This site on the DUF4907 domain-containing protein from Flavobacterium poses a mixed chemical problem. Strands rich in isoleucine lie beside loops bearing polar groups, so a binder has to cover a greasy surface while replacing the hydrogen bonds to water that it displaces.

Target sequence: MKIQSIRVNTGWGYIISINNKIIIKQTIIPAISESKSFKSEKEALAVGRLVLDKLNSDNSPTITKNELVLLKIRI

Starting nanobody: QWQLVESGGGLVQAGGSLRLSCTASGFTLSTFLVGWYRQTAGNEREWVAFISIEGNTAYADSVKGRFTISRDNAKNTVYLQMNSLKPEDTAVYYCAALNLATGLSSWGQGTPVTVSS

Predicted structure:
Amino acid sequence: MKIQSIRVNTGWGYIISINNKIIIKQTIIPAISESKSFKSEKEALAVGRLVLDKLNSDNSPTITKNELVLLKIRI
Amino acid sequence: QWQLVESGGGLVQAGGSLRLSCTASGFTLSTFLVGWYRQTAGNEREWVAFISIEGNTAYADSVKGRFTISRDNAKNTVYLQMNSLKPEDTAVYYCAALNLATGLSSWGQGTPVTVSS
Repeated sequence: MKIQSIRVNTGWGYIISINNKIIIKQTIIPAISESKSFKSEKEALAVGRLVLDKLNSDNSPTITKNELVLLKIRI
Repeated sequence: QWQLVESGGGLVQAGGSLRLSCTASGFTLSTFLVGWYRQTAGNEREWVAFISIEGNTAYADSVKGRFTISRDNAKNTVYLQMNSLKPEDTAVYYCAALNLATGLSSWGQGTPVTVSS
């Protein structure tokens, strides 16, 4: 599995690819009510790496609001 | 009540085929990333195949060329066609529906597959 950032008009997102195919393209911050992009590449990749780590285990790759707080994601 | 239900597992001889089904009730599966996972006794679950919302597919190296994931949105179902089965494919197979934008996820209870030599 590979992770990369993506720049969008409203900020940053992340892409997770498997076998050179995009499986996840996330352009908004998960787990919040607003449709907002990440404010920086670093923040997008931090959340994306947590998703990747969850995909590699038997855990759901979903992100909670508490995890956003622990990663210091600006909303 | 909304849930995911796997079906189609069973006992098959090596070289045989099975088709697993993963059907959602109470929610619409087409808005989710769907994955098949498998677990052997005493081991962690491993991913087997994914299908994205857009229909892109990916496979673990151990099953590539033998397994095919597909989606039928009209039936609210995702399939795993398993061909050329080997004894090492013996596991409990789980499907998962993952909506990473909303944080929603759902897992089935699993369907056992046994491949005899």

Every structure and effect here comes from comparing computed models, not from measurement. Numbering is sequential along each chain, and residues belong to the binder unless marked as the target's. The starting nanobody is the current lead until a variant improves on it.

## Step 1: Ala58

Valine in place of Ala58 gives predicted binding indistinguishable from the current lead's. This CDR2 position keeps target Ile18 and Ile23 and now reaches target Lys21. The Leu100 backbone gains a hydrogen bond to target Gln26, while the Tyr59 backbone loses its bond to target Asn19. These shifts may cancel, and alanine stays.

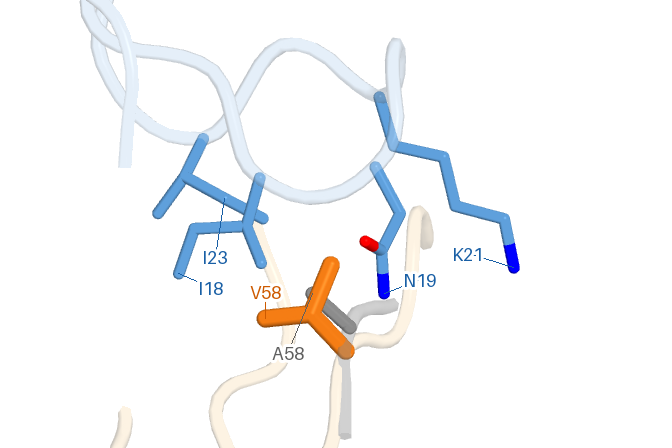
Valine (orange) in place of Ala58 (gray), with target Ile18, Asn19, Lys21 and Ile23 (blue). Each close-up shows one of several predicted models, with close polar atoms joined by dashes; the text goes by what most predictions agree on, which may be fewer bonds.

## Step 2: Phe50

Tyrosine in place of Phe50 makes the binder inferior in predicted affinity. The original CDR2 ring rests against target Ile18 and Leu55, whereas the variant cannot be placed reliably. A hydroxyl is probably costly to bury among such nonpolar neighbors.

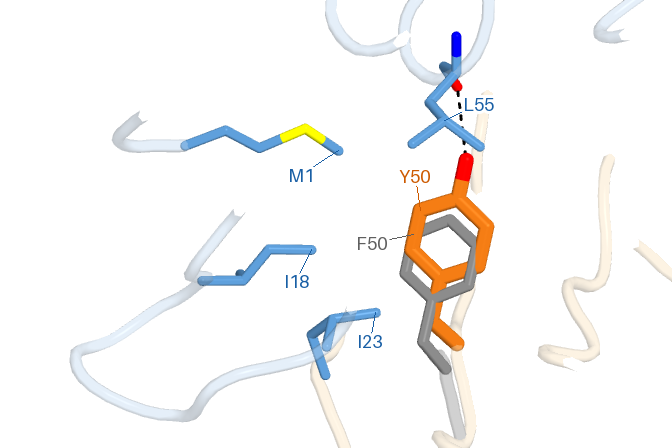
Tyrosine in place of Phe50, with target Ile18, Ile23 and Leu55.

## Step 3: Ser52

The computed outcome of tryptophan in place of Ser52 is a loss of binding. The small CDR2 serine sits against target Ile23. With tryptophan the binding geometry becomes uncertain, perhaps because the indole lacks room.

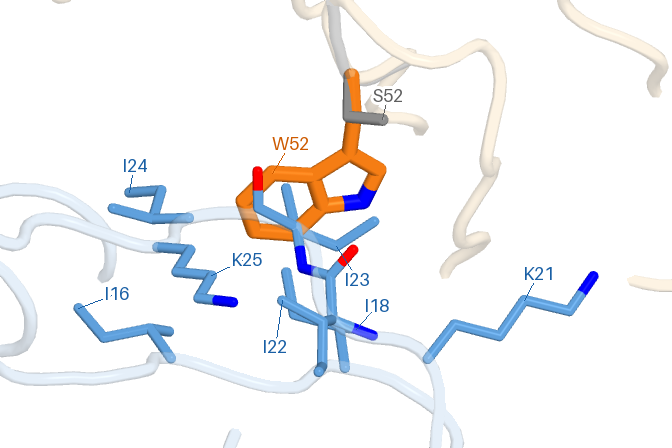
Tryptophan in place of Ser52, overlaid on the earlier pose near target Ile22, Ile23 and Ile24.

## Step 4: Ala58, Tyr59 and Leu100

Serine in place of Ala58, asparagine in place of Tyr59 and threonine in place of Leu100 yield a worse predicted binder. In the current lead, Ala58 touches target Ile18 and Ile23, the Tyr59 backbone bonds to target Asn19, and Leu100 in CDR3 covers target Ile24, Pro61 and Thr62. No dependable complex emerges. Lost hydrophobic surface may be responsible, but no single change can be blamed.

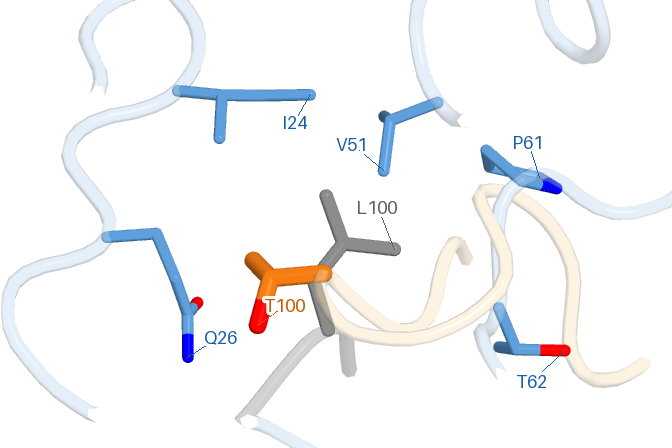
Threonine in place of Leu100, overlaid on the earlier pose near target Ile24, Pro61 and Thr62.

## Step 5: Ile53, Ala101 and Gly103

With valine in place of Ile53, aspartate in place of Ala101 and serine in place of Gly103, the binder is expected to bind more tightly. In CDR3, Ala101 and Gly103 only graze the target. Asp101 hydrogen-bonds to target Gln26, leans on target Ile28 and pairs backbone to backbone with target Ala31. Ser103 also touches that alanine and bonds to the backbone of target Ile63.

Elsewhere, the Arg45 backbone gains a bond to target Asp58, while position 53 has no lasting contact before or after. The new polar contacts plausibly explain the gain, though individual contributions are unresolved. All three changes carry forward.

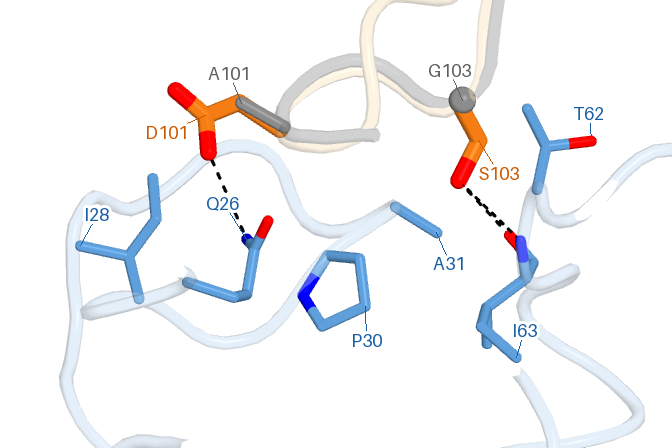
Aspartate in place of Ala101 and serine in place of Gly103, with target Gln26, Ile28, Ala31 and Ile63.

## Step 6: Leu33

Isoleucine in place of Leu33 reads as a large loss for predicted binding. The CDR1 leucine lies against target Ile23 and Ile24, and its isomer finds no convincing fit. Both are hydrophobic, so side-chain shape presumably matters here.

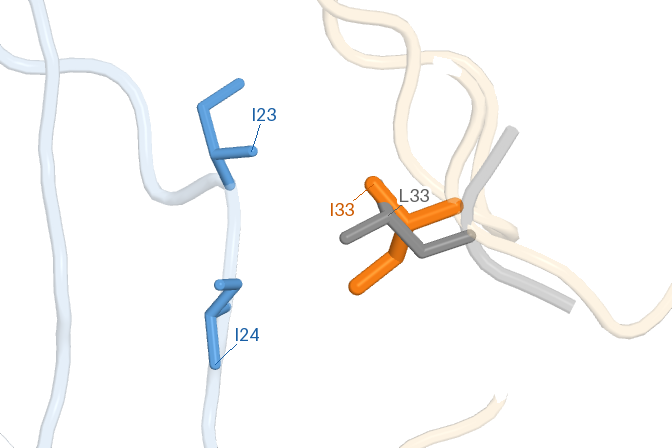
Isoleucine in place of Leu33, with target Ile23 and Ile24.

## Step 7: Ser103

Glutamate in place of Ser103 gives far looser predicted binding. Serine meets target Ala31 and the target Ile63 backbone, but the variant's placement is unclear. Glutamate is longer and cannot donate a hydrogen bond as the hydroxyl can, either of which could hurt.

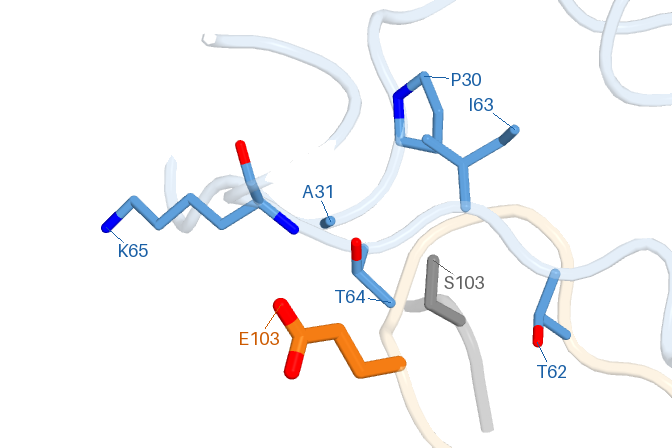
Glutamate in place of Ser103, overlaid on the earlier pose near target Ala31 and Ile63.

## Step 8: Asp101

Proline in place of Asp101 makes the binder far inferior in modelled affinity. The contacts with target Gln26, Ile28 and Ala31 give way to an unresolved interface. Proline lacks both the carboxylate and a backbone NH, and may also distort the loop.

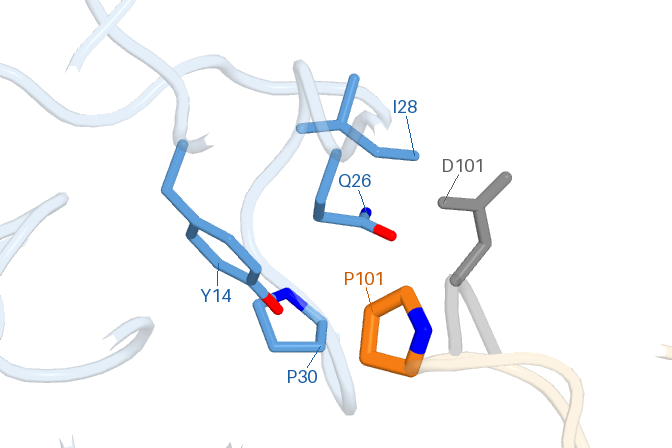
Proline in place of Asp101, with target Gln26, Ile28 and Pro30.

## Step 9: Leu98, Leu100 and Ser103

The predicted outcome of phenylalanine in place of Leu98, isoleucine in place of Leu100 and lysine in place of Ser103 is a large loss of binding. Both leucines normally touch target Pro61, Leu100 also meets target Ile24 and Thr62, and Ser103 bonds to target Ile63. Without a trustworthy model of the variant, the contacts cannot single out a cause.

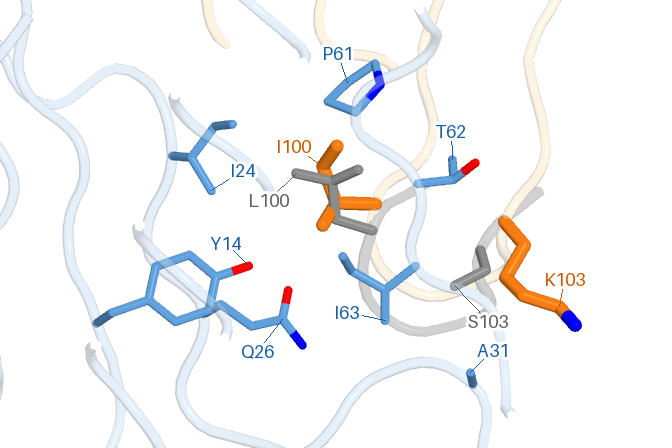
Isoleucine in place of Leu100 and lysine in place of Ser103, with target Ile24, Pro61 and Ile63.

## Step 10: Ser105

Glutamine in place of Ser105 yields a far better predicted binder and becomes part of the current lead. The CDR3 serine scarcely reaches target Ser60 and Thr62, while glutamine hydrogen-bonds to both. Its longer arm apparently spans the gap, with an amide that can donate and accept.

The framework adjusts too: Tyr37 bonds to the backbone of target Asn59, and Trp47 takes over from Arg45 at target Asp58. In CDR1, Leu33 loses touch with target Ile23.

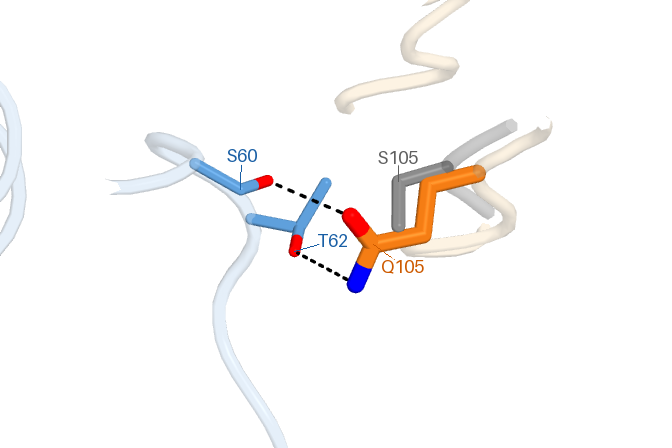
Glutamine in place of Ser105, with target Ser60 and Thr62.

## Step 11: Leu100

With tyrosine in place of Leu100, the binder is expected to bind much less tightly. Leucine nestles against target Ile24, Pro61 and Thr62, its backbone bonded to target Gln26. The variant has no well-defined position, suggesting that a rigid phenol does not fit this space.

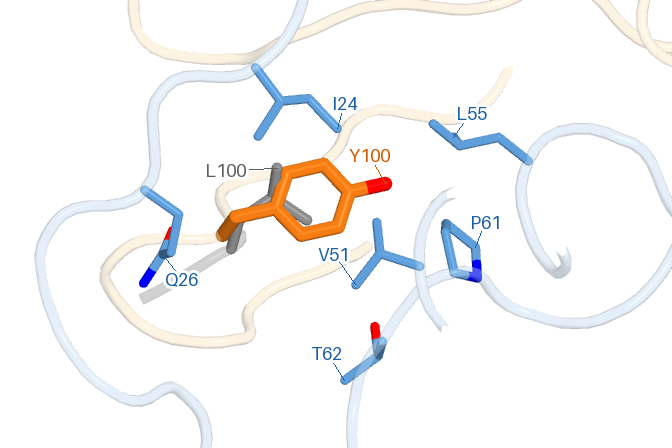
Tyrosine in place of Leu100, with target Ile24, Gln26, Pro61 and Thr62.

## Step 12: Gln105

Tyrosine in place of Gln105 amounts to a large loss for computed binding. The amide that bonds to target Ser60 and Thr62 is gone, and the complex becomes uncertain. A hydroxyl on a stiff ring probably cannot reproduce that geometry.

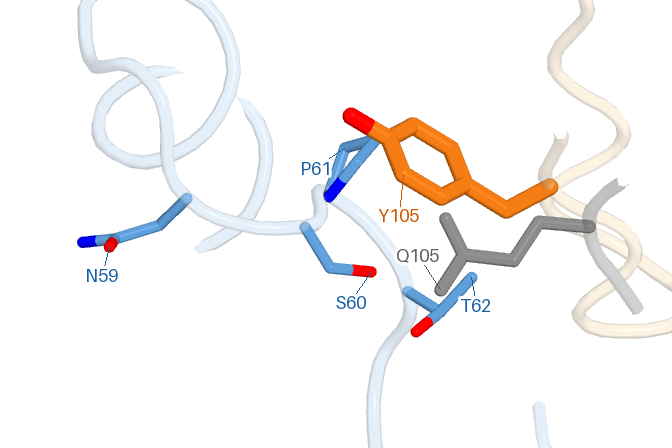
Tyrosine in place of Gln105, with target Ser60 and Thr62.

## Step 13: Leu98

Phenylalanine in place of Leu98 gives tighter predicted binding and is kept. Leucine touches target Pro61 and Thr62, and the ring extends this to target Ser60, plausibly by offering the loop a broader face. Leu33 regains target Ile23 and Phe50 regains target Ile18, although Tyr37 loses its bond to target Asn59, Trp47 its packing with target Asp58, and Leu100 its contact with target Thr62. The loss in step 9 therefore probably stems from the other changes, though that variant also lacks Gln105.

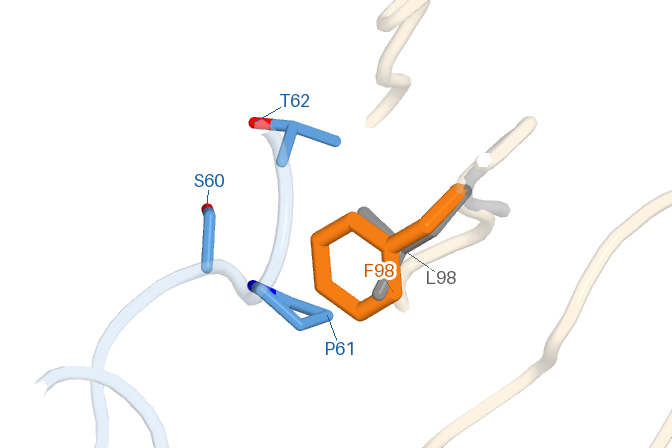
Phenylalanine in place of Leu98, with target Ser60, Pro61 and Thr62.

## Step 14: Leu33, Thr57 and Gln105

Phenylalanine in place of both Leu33 and Thr57, with histidine in place of Gln105, makes the binder far inferior in predicted affinity. Phe33 adds target Leu55 to leucine's contacts, and position 57 remains peripheral. His105 merely touches target Ser60, giving up the hydrogen bonds to it and target Thr62. Phe50 and Ser52 both leave target Ile23. These losses seem to outweigh new contacts from Arg45 to target Asp58 and Trp107 to target Ser60, but the changes cannot be separated.

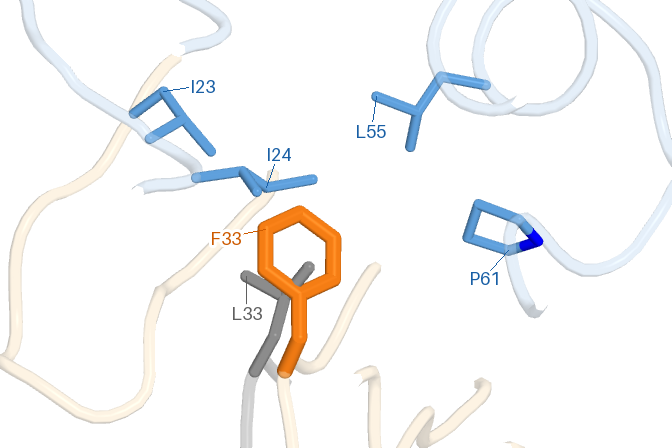
Phenylalanine in place of Leu33, with target Ile23, Ile24 and Leu55.

## Step 15: Leu33

The modelled outcome of tryptophan in place of Leu33 is a large loss of binding. Tryptophan keeps target Ile23 and Ile24, adds target Pro61 and bonds to the target Ile23 backbone, and Tyr37 regains target Asn59. However, Ser52 leaves target Ile23, and hydrogen bonds break from Tyr59 to target Asn19 and from Gln105 to target Ser60. The bulky ring seems to gain local contacts by unsettling others.

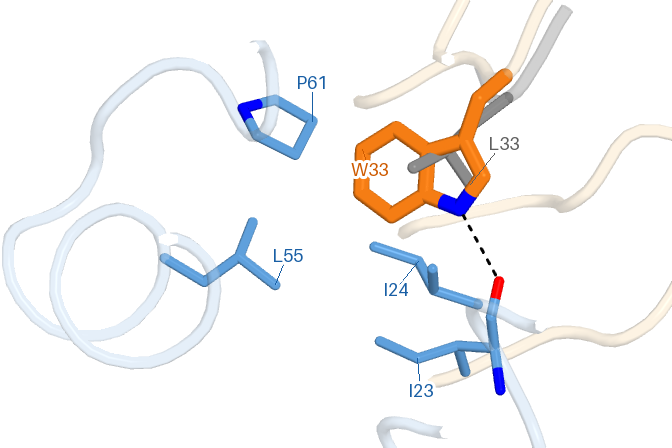
Tryptophan in place of Leu33, with target Ile23, Ile24 and Pro61.

## Step 16: Leu100

Alanine in place of Leu100 yields a far worse predicted binder. No reliable arrangement emerges, presumably because a methyl group cannot fill the space leucine occupies against target Ile24 and Pro61.

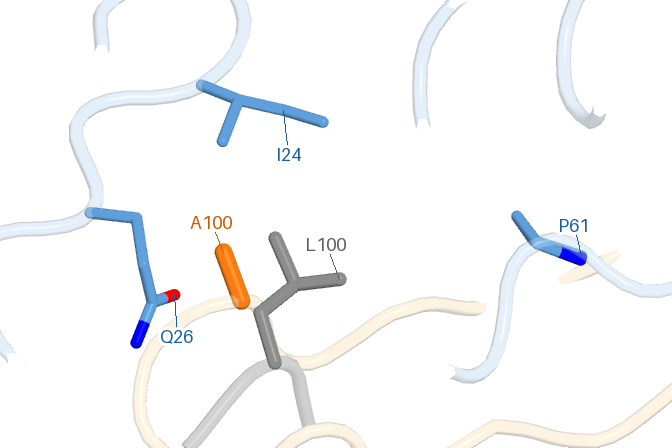
Alanine in place of Leu100, with target Ile24, Gln26 and Pro61.

## Step 17: Asn56, Asp101 and Thr102

With arginine in place of Asn56, tyrosine in place of Asp101 and valine in place of Thr102, the binder is expected to bind much less tightly. In the current lead, Asn56 bonds to the backbone of target Ile22, Asp101 engages target Gln26, Ile28 and Ala31, and Thr102 only brushes that alanine. Replacing short polar groups with bulky ones may explain the loss, but the variant's contacts are too uncertain to tell.

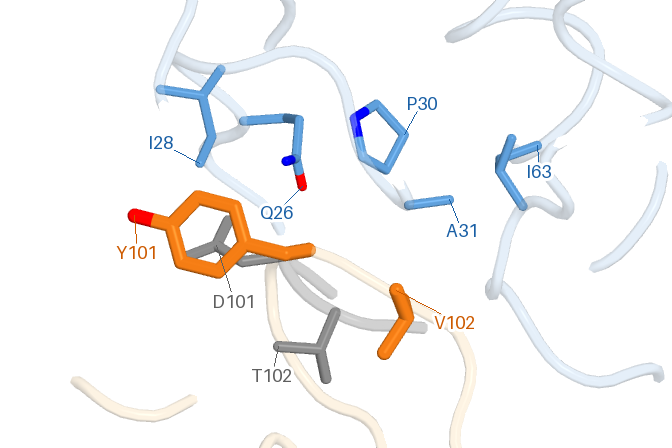
Tyrosine in place of Asp101 and valine in place of Thr102, overlaid on the earlier pose near target Gln26, Ile28 and Ala31.

## Step 18: Tyr59

Phenylalanine in place of Tyr59 looks like a non-event for predicted binding. The hydrogen bond to target Asn19 comes from the binder's backbone and survives, so the hydroxyl appears dispensable. Tyrosine stays.

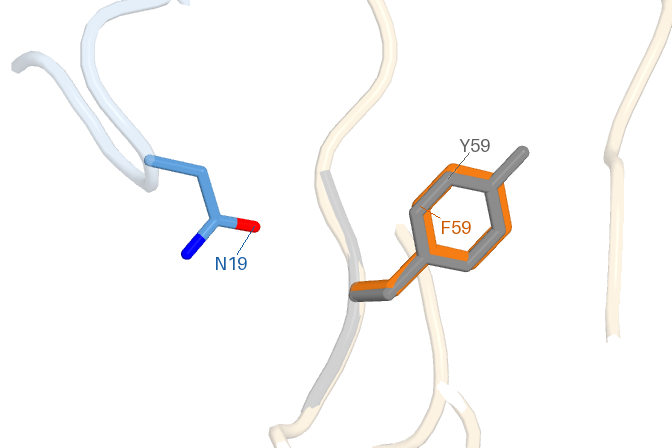
Phenylalanine in place of Tyr59, with target Asn19.

## Step 19: Ser103

Arginine in place of Ser103 gives far looser predicted binding. It lies against target Ala31 and Ile63 but forfeits serine's bond to the latter's backbone. Leu100 regains target Thr62 yet loses its bond to target Gln26, and Gln105 loses its bond to target Thr62. The added packing apparently cannot repay the broken hydrogen bonds.

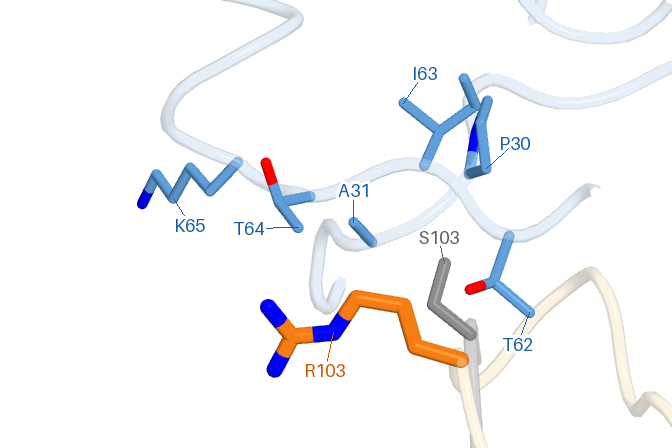
Arginine in place of Ser103, with target Ala31, Thr62 and Ile63.

## What the predictions favor

The best design comes from step 13 and carries Val53, Phe98, Asp101, Ser103 and Gln105. It is predicted to bind far better than the start, with a confidently modelled interface.

Final sequence: QWQLVESGGGLVQAGGSLRLSCTASGFTLSTFLVGWYRQTAGNEREWVAFISVEGNTAYADSVKGRFTISRDNAKNTVYLQMNSLKPEDTAVYYCAAFNLDTSLQSWGQGTPVTVSS

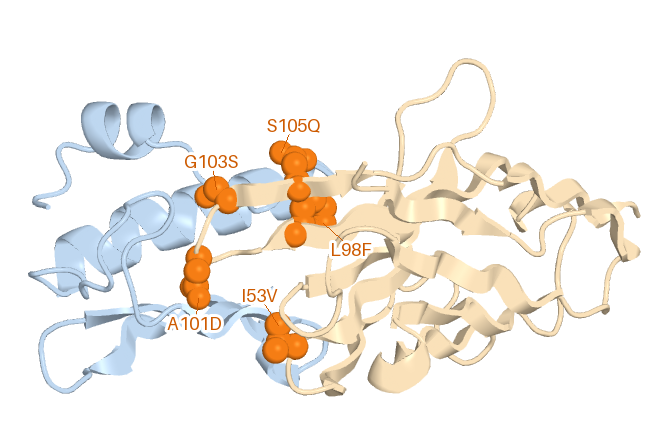
The final complex, with the target pale blue, the binder pale orange and changed side chains as orange spheres.

The predictions favor a closely fitted hydrophobic center: leucine at 33 against target Ile23 and Ile24, phenylalanine at 50 against target Ile18, Ile23 and Leu55, and leucine at 100 against target Ile24 and Pro61. Position 98 benefits from an aromatic ring along target Ser60 to Thr62.

Around that center, they favor polar side chains of suitable reach: aspartate at 101 for target Gln26, serine at 103 for the target Ile63 backbone, and glutamine at 105 for target Ser60 and Thr62. Positions 58 and 59 tolerate conservative nonpolar changes.

They disfavor reshaping Leu33 or Leu100, adding a hydroxyl at 50, and placing bulk at 52, proline at 101, long charged side chains at 103 or rings at 105. Extra local contact is a poor trade when it disrupts the hydrogen bonds of CDR3.